Side-chain changes at a nanobody interface with glutathione gamma-glutamylcysteinyltransferase

The target, from Aplanochytrium stocchinoi and possibly a single domain of the enzyme: MCINLIGYCGPASAVMTLNNVVPRSEALVDPIYSPYPYYTQDAWIQDMCVKQVLGIGSKPWRGMSLEQEAAALSCTKDIRVSTVFADDSHDNKALINLMKMQLQQGSYIIANILRTDIDEKGYGHFSPIAAFHEKEQRETLFLFMDVARYKYGPVWVPADELVNAMRAKDPFSGRPRGFLIVSKQKVNQTWSQADF

The starting nanobody: QVQLVESGGGLVQAGGSLTLSCVASGRTFSLLAMGWFRQAPGKEREFVAAINLVRGTTNYADSVKGRFTISRDDAKNTVYLQMNSLKPEETAVYYCAASLSNVIDGDTEYVNYWGQGTQVTVSS

Backbone model:
């Protein structure tokens, strides 16, 4: 997907996440799928806010940083996007526990990692994390939705291996990589009648 | 890695107006949601207003809606809080807040950076 059209793992991961987070009634409508509102890469990158944030059409594409992915996702109304850098202030256990807690609460995670098998210049890749699993000896596995390697499908990855791949420095931002936490923003919840 | 410095606090009569400023230093101001919280003596820090990342949507505490206006100037790395029709109960230390979340909504656990605060005193 991200290699064939525009070569962007970021847009592919964003669209997959938005189609899971945003209710169908609020989704961006692509004319091809009318009347069924779905986010598509083509429709998403034509959004004026997304184009402005990413500089689409003004420069040769060089990939995107974690911060740029967060900003482009923030063009979508009523979602929360939280950036977590895998820097030295967070040990692996803290990052793994945060990811597990967020997945359990129904948040979506987009990992930004170094993939040396497809990234010769150290540019990172974005892929959603769909689930986690605990092994008998407390080893955590994350389900990695590899959008860059379409034919391999989802893969269970040891949590420490995934987090260590996030710690690689992003040449665009000068920071470690990390992950995004994406969820539907609650509309100033106090005591909604719908909740009772 | 981001420093926030508030200014514009002081003494003002009830019904008066005051503008707070918060200057951020750091490389990513345009990528931060910005907001204001306040803390009166003996009370917990409470949400006042936020201006979100991208699109610039704003949120206000119910107690200040229609009287306070938050704005940001990305060229100057500054967020402003215009406070009109001030009431004595709005006497507090006002804190600038910044978040790596695109939204500040009153939950302080999402705030990544705090300023040192500026005192606002509203006299009767």
């Amino acid at each position: 997907m991200c290699i064939n059209l525009i070569g962007y793992c970021g847009p592919a991961s964003a669209v997959m996440t938005l189609n899971n987070v945003v209710p169908r009634s609020e989704a961006l409508v692509d004319p091809i799928y009318s009347p069924y509102p779905y986010y598509t890469q083509d429709a998403w990158i034509q959004d004026m806010c997304v184009k402005q944030v990413l500089g689409i059409g003004s420069k040769p594409w060089r990939g995107m940083s974690l911060e740029q992915e967060a900003a482009a996702l923030s063009c979508t109304k009523d979602i929360r996007v939280s950036t977590v850098f895998a820097d030295d202030s967070h040990d692996n256990k803290a990052l793994i526990n945060l990811m597990k807690m967020q997945l359990q609460q129904g948040s979506y995670i987009i990992a930004n990692i170094l993939r040396t098998d497809i990234d010769e210049k150290g540019y990172g890749h974005f892929s959603p994390i769909a689930a986690f699993h605990e092994k008998e000896q407390r080893e955590t596995l994350f389900l990695f939705m590899d959008v860059a390697r379409y034919k391999y499908g989802p893969v269970w990855v040891p949590a420490d291996e995934l987090v260590n791949a996030m710690r690689a420095k992003d040449p665009f931002s000068g920071r470690p990589r990390g992950f995004l936490i994406v969820s539907k923003q609650k509309v100033n919840q106090t005591w909604s009648q719908a909740d009772f | 890695q981001v420093q926030l410095v508030e200014s514009g606090g002081g003494l003002v009569q009830a019904g008066g107006s005051l503008t707070l400023s918060c200057v951020a230093s750091g490389r990513t101001f345009s990528l931060l949601a910005m907001g204001w919280f306040r803390q009166a003596p003996g009370k917990e820090r409470e949400f006042v207003a936020a201006i979100n990342l991208v699109r610039g949507t704003t949120n206000y505490a119910d107690s200040v809606k229609g009287r306070f206006t938050i704005s940001r100037d990305d060229a100057k790395n500054t967020v402003y809080l215009q406070m009109n029709s001030l009431k004595p109960e709005e006497t507090a230390v006002y804190y600038c807040a910044a978040s790596l979340s695109n939204v500040i909504d009153g939950d302080t656990e999402y705030v990544n950076y705090w300023g040192q605060g500026t005192q606002v005193t509203v006299s009767s």

The site combined a helical face of the target, bearing Glu67, Ala71, Ser74 and Cys75, with a strand running from Ile79 to Phe85. The binder's CDR1 and CDR2 met the helix, while CDR3 lay along the strand, where binder Asp105 formed a salt bridge with target Arg80. Residues are numbered sequentially along each chain, not by an antibody scheme.

All structures and binding outcomes here were computed, and none was measured. Each mutant was built on, and compared with, the best design so far, called the template.

1. R55P+L100G changed two loops. Binder Arg55, in CDR2, had hydrogen-bonded to the backbone of target Cys75, and Leu100, in CDR3, had paired its backbone with Thr83 and rested against Phe85. With both installed, the nanobody was predicted to be a far inferior binder. It could not be placed reliably on the target. Proline restricts a backbone and glycine loosens one, so either may have disturbed its loop, besides removing a contacting side chain.

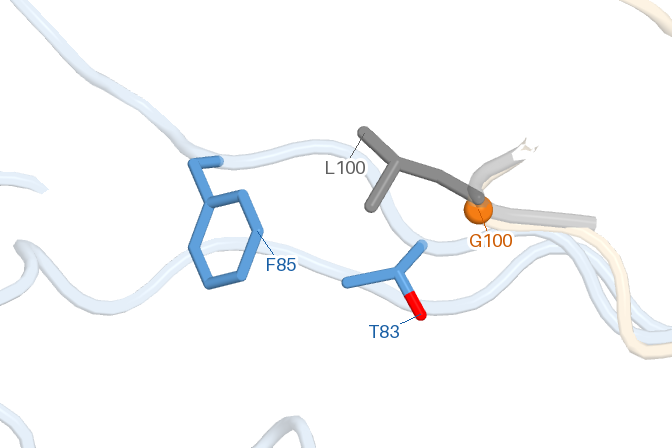
L100G beside target Thr83 and Phe85, with the old side chain in gray, the new residue in orange and the target's residues in blue. The close-ups each come from a single predicted structure, whose polar contacts are dashed; only those that persist from model to model count as bonds in the text.

2. N102W+V103N altered the middle of CDR3. Binder Asn102 had bridged helix and strand, hydrogen-bonding to target Ser74 and to the backbones of Ile79 and Val81. Val103 had touched Gln185 and bonded through its backbone to Arg80. Against the template, the advantage in predicted binding went heavily to the template. No dependable complex emerged. Tryptophan is much larger than asparagine and cannot reproduce its amide bonds, a plausible cause, although V103N may have contributed.

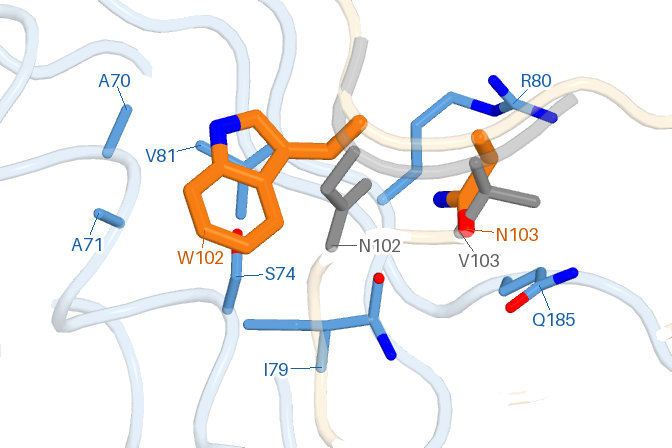
N102W+V103N overlaid on the template's pose, near target Ser74, Ile79, Arg80, Val81 and Gln185.

3. S101W+Y110E replaced two CDR3 neighbours of target Arg80. Binder Ser101 had hydrogen-bonded to it and touched Ser82, while Tyr110 had leaned on it. When the pair was introduced, modelled binding was greatly weakened. The mutant's position was uncertain. A glutamate might in principle attract Arg80, but a ring was lost in making it, and tryptophan may have been too bulky to lie against the strand.

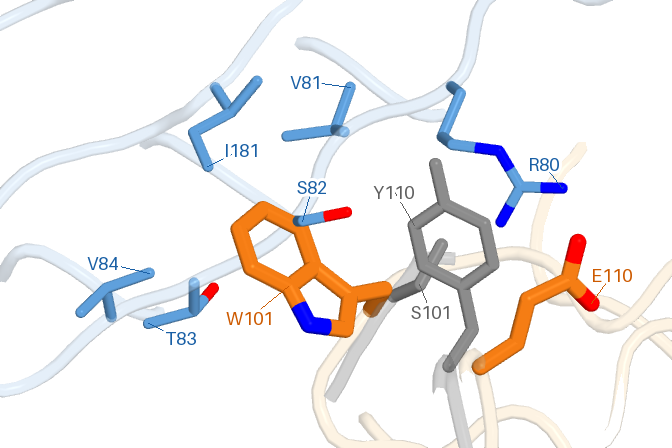
S101W+Y110E overlaid on the template's pose, beside target Arg80 through Val84 and Ile181.

4. R55G+S101T removed the binder arginine that bonded to target Cys75 and added a methyl group to the serine beside Arg80 and Ser82. Under these mutations, predicted affinity fell steeply. No trustworthy binding geometry was found. Threonine keeps a hydroxyl, so either its branch was awkward here or the loss of Arg55 was costly, or both.

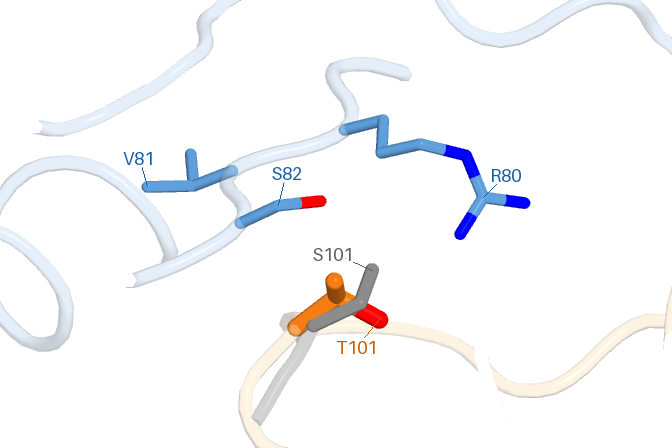
S101T overlaid on the template's pose, next to target Arg80, Val81 and Ser82.

5. F29S+Y110F trimmed two aromatic residues. Binder Phe29, in CDR1, had made no lasting contact with the target, and Tyr110 had lain against Arg80. With these installed, the nanobody was predicted to be a far superior binder, and it became the template. Ser29 only grazed target Glu67, and Phe110 only grazed Arg80. However, the pose shifted: binder Ser30 now met Glu67 and Phe85, and Gln1 hydrogen-bonded to Arg175. The gain probably came from this reseating, though neither mutation could be credited alone.

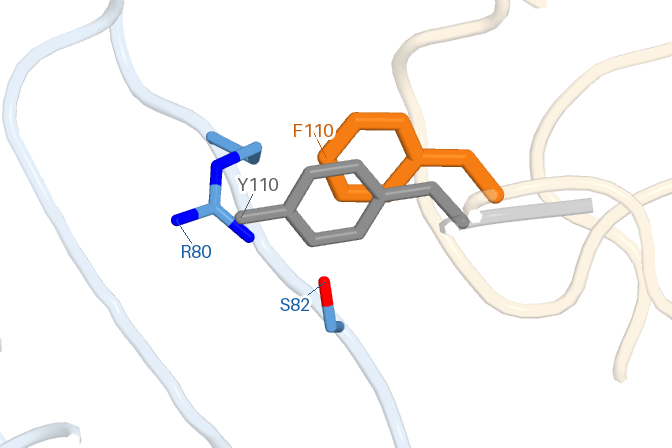
Y110F with target Arg80 and Ser82.

6. R27W+L100I came next. In the new template, binder Arg27 of CDR1 had bonded to the backbone of target Ser173 and lain against Arg175 despite their like charges. Leu100 had bonded to Thr83 through its backbone and touched Thr83 and Phe85. In predicted binding, the template held a wide advantage over this mutant. The model offered no credible docking. Any relief of charge repulsion was apparently outweighed, perhaps by tryptophan's bulk or isoleucine's different shape.

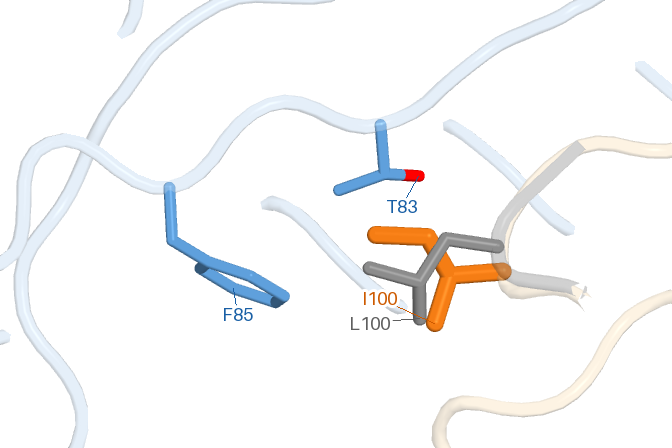
L100I overlaid on the template's pose, beside target Thr83 and Phe85.

7. L32A+L100Q replaced two binder leucines. Leu32, in CDR1, had covered target Ala70 and Ala71, and Leu100 had sat by Thr83 and Phe85. When both changes were introduced, predicted binding was much weakened. Gln100 kept the backbone pairing and the Phe85 contact, and its side chain bonded to the backbone of Thr83. Ala32, however, no longer held the helix, and the bonds from binder Gln1 to Arg175 and from Ser101 to the Val81 backbone disappeared. Uncovering the nonpolar alanine patch was a likely cost.

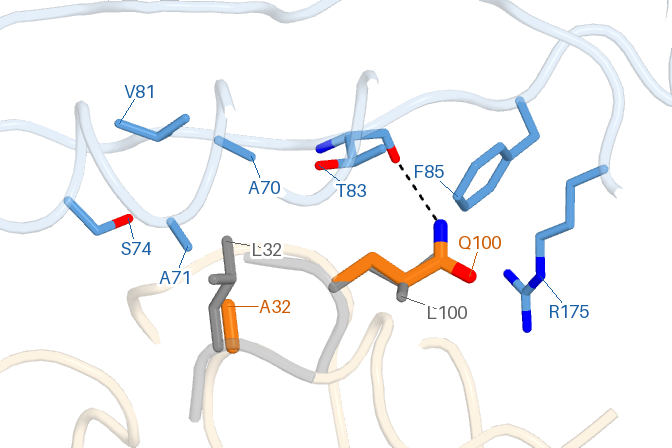
L32A+L100Q with target Ala70, Ala71, Thr83 and Phe85.

8. S29H+V54F enlarged two binder residues. Ser29 had just brushed target Glu67, and Val54, in CDR2, had nestled against Ala71, Ser74 and Cys75. Under this pair, computed affinity dropped sharply. The complex was left without a well-defined arrangement. Valine already lay close to the helix, so a phenyl ring may not have fitted, and histidine also returned bulk to position 29.

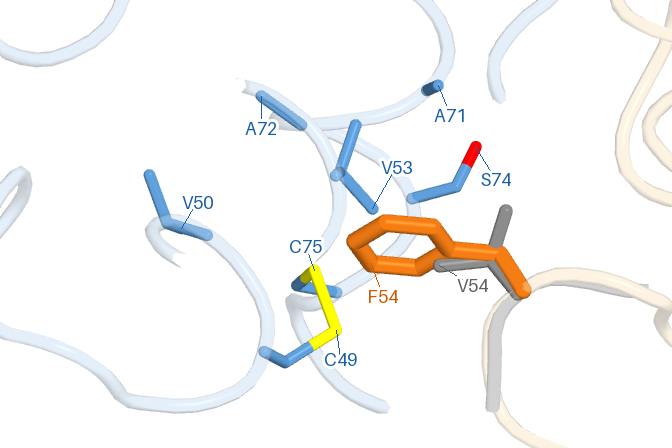
V54F overlaid on the template's pose, near target Val53, Ala71, Ser74 and Cys75.

9. S30H+S101T changed two binder serines. Ser30 had touched target Glu67 and Phe85, and Ser101 had hydrogen-bonded to Ser82 and the Val81 backbone. With these installed, the nanobody was expected to bind far less well. Its placement was unreliable. Both serines may have occupied tight spaces. S101T had now lost with two different partners, which cast suspicion on it without isolating it.

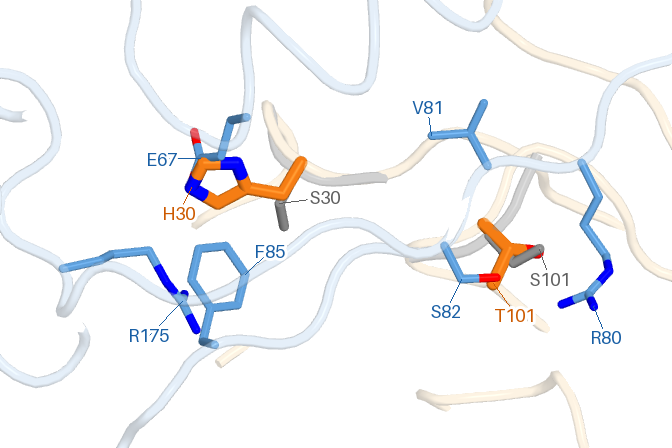
S30H+S101T overlaid on the template's pose, with target Glu67, Val81, Ser82 and Phe85.

10. S29K+N102W put a positive charge where binder Ser29 had skimmed target Glu67, and a large ring where Asn102 had linked Ser74 to the strand. Between mutant and template, predicted binding strongly favored the template. No convincing complex was obtained. Whatever attraction lysine offered Glu67, it probably could not make up for losing the asparagine's hydrogen bonds.

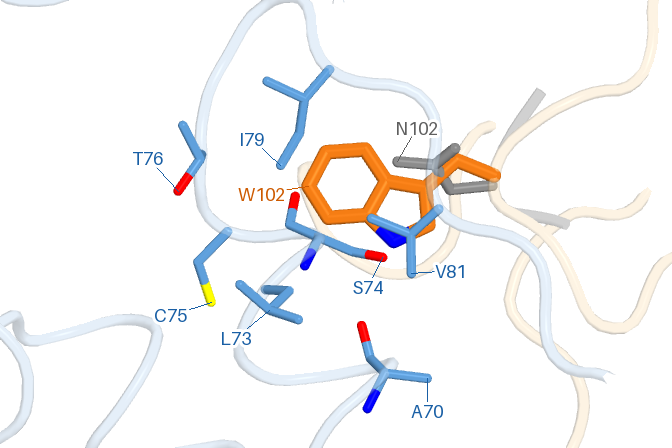
N102W overlaid on the template's pose, among target Ala70, Leu73, Ser74, Ile79 and Val81.

11. S29R+V103L lengthened binder Ser29, at the fringe of target Glu67, and Val103, which had rested on Arg80 and Gln185. When they were introduced, modelled binding was severely weakened. The docking was too uncertain to supply contacts. Histidine, lysine and arginine at position 29 had all appeared in losing mutants, consistent with a preference for a small residue, but each had a companion mutation.

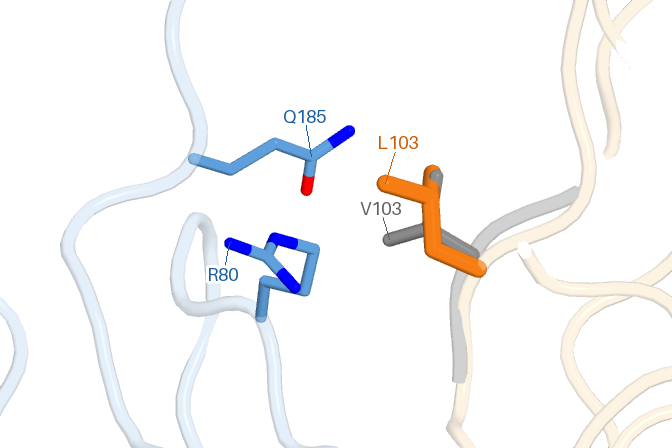
V103L overlaid on the template's pose, beside target Arg80 and Gln185.

12. L32I+V103Q reshaped the binder leucine over target Ala70 and Ala71 and made the valine against Arg80 and Gln185 polar. Under these mutations, predicted affinity moved downward. Gln103 added hydrogen bonds to Arg80, Gln185 and the Ile79 backbone. Yet Ile32 reached only Ala70, and binder Gln1 and Arg27 lost their bonds to Arg175 and Ser173. New polar contacts must repay the cost of shedding water, and these apparently did not offset the losses elsewhere.

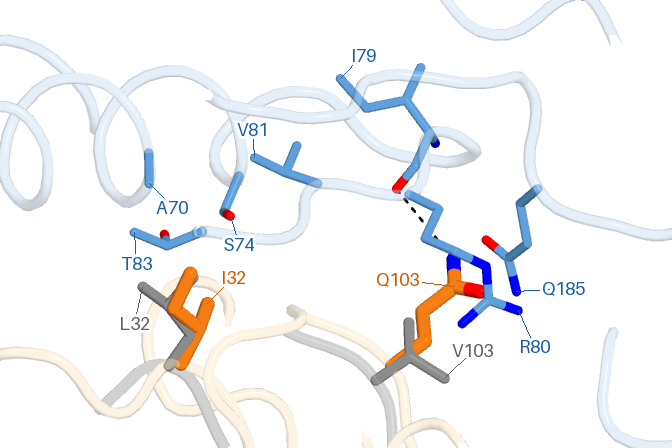
L32I+V103Q with target Ala70, Ile79, Arg80 and Gln185.

13. L100T+E109L altered CDR3. Binder Leu100 had paired with the backbone of target Thr83 and touched Thr83 and Phe85, whereas Glu109 had had no persistent contact. With both installed, the nanobody was predicted to be a superior binder, and it became the template. Thr100 gave up the leucine's packing but kept its backbone bonds and added a hydroxyl bond to the Thr83 backbone. Binder Ser30 replaced Gln1 as the bonding partner of Arg175. A short polar side chain may have suited the strand edge, although Gln100 had bonded similarly in a losing mutant. Leu109 stayed off the target, so contacts did not explain any part it played.

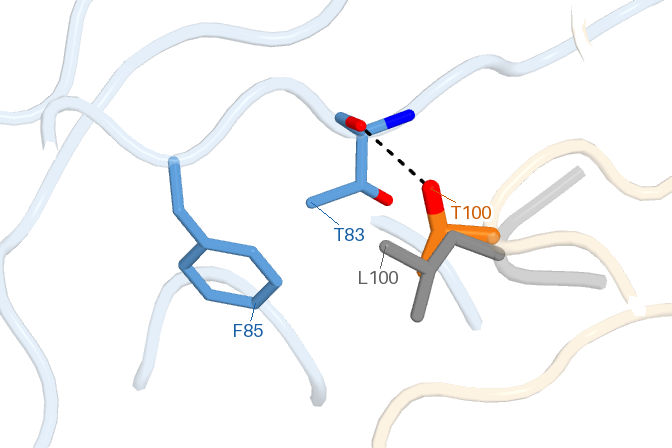
L100T beside target Thr83 and Phe85.

14. T100I+N102H replaced binder Thr100, bonded to target Thr83, and Asn102, bonded to Ser74, Ile79 and Val81. In the predicted comparison, the template won by a large margin. The mutant found no secure position. Isoleucine is branched like threonine but lacks its hydroxyl, and histidine presents its polar atoms differently from an amide, so both attachments to the strand may have suffered.

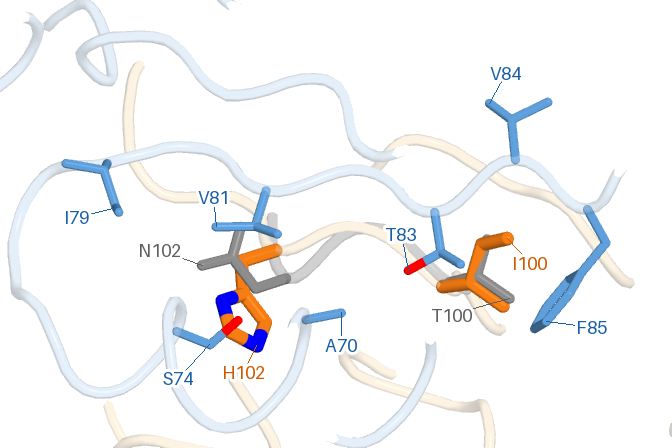
T100I+N102H overlaid on the template's pose, with target Ser74, Ile79, Val81, Thr83 and Phe85.

15. T58I+N102Q changed binder Thr58, a CDR2 residue without steady target contact, and extended the asparagine between target Ser74 and the strand by one methylene. When these were introduced, computed binding was greatly weakened. No reliable arrangement resulted. Glutamine retains the amide, so exact reach probably mattered at position 102, though an indirect effect of T58I could not be excluded.

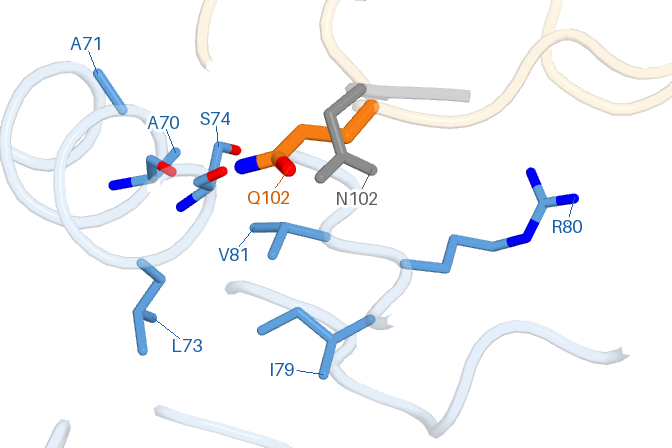
N102Q overlaid on the template's pose, near target Ser74, Ile79, Arg80 and Val81.

The best design was mutant 13, carrying F29S+L100T+E109L+Y110F. It was predicted to bind far better than the start, with a confidently modelled interface in which binder Ser29 hydrogen-bonded to target Glu67 and Phe110 lay against Ser82 and Ile181.

Its sequence: QVQLVESGGGLVQAGGSLTLSCVASGRTSSLLAMGWFRQAPGKEREFVAAINLVRGTTNYADSVKGRFTISRDDAKNTVYLQMNSLKPEETAVYYCAASTSNVIDGDTLFVNYWGQGTQVTVSS

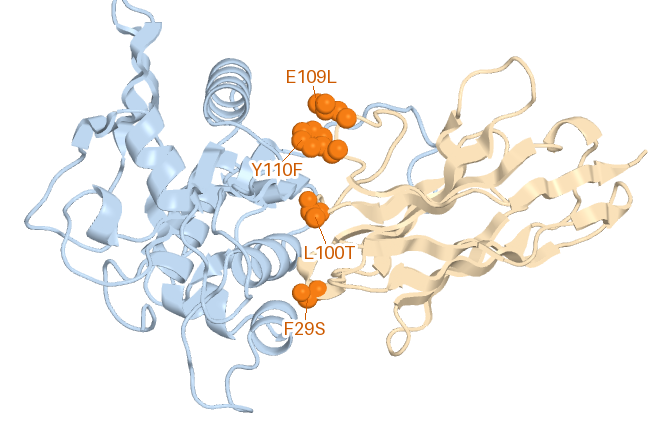
The final complex, with the target in pale blue, the binder in pale orange and side chains that differ from the start as orange spheres.

The predictions favored a CDR3 fitted closely to the target's Ile79–Thr83 strand, with short polar side chains at the centre: Thr100 at Thr83, Ser101 at Val81 and Ser82, and above all Asn102 between the strand and Ser74. Binder Val103 and the untested Asp105 engaged Arg80, with Phe110 nearby. On the target's helix, they favored medium-sized nonpolar residues, Leu32 over Ala70 and Ala71 and Val54 against Ala71, Ser74 and Cys75, with Arg55 bonding to the Cys75 backbone. Near Glu67 and Arg175, they favored small serines at binder positions 29 and 30, alongside Arg27.

They disfavored added bulk at positions 29, 30, 54 and 101, every replacement tried for Asn102, and hydrogen bonds gained while helix coverage was lost. Because every mutant carried two mutations, these preferences remained inferences from pairs.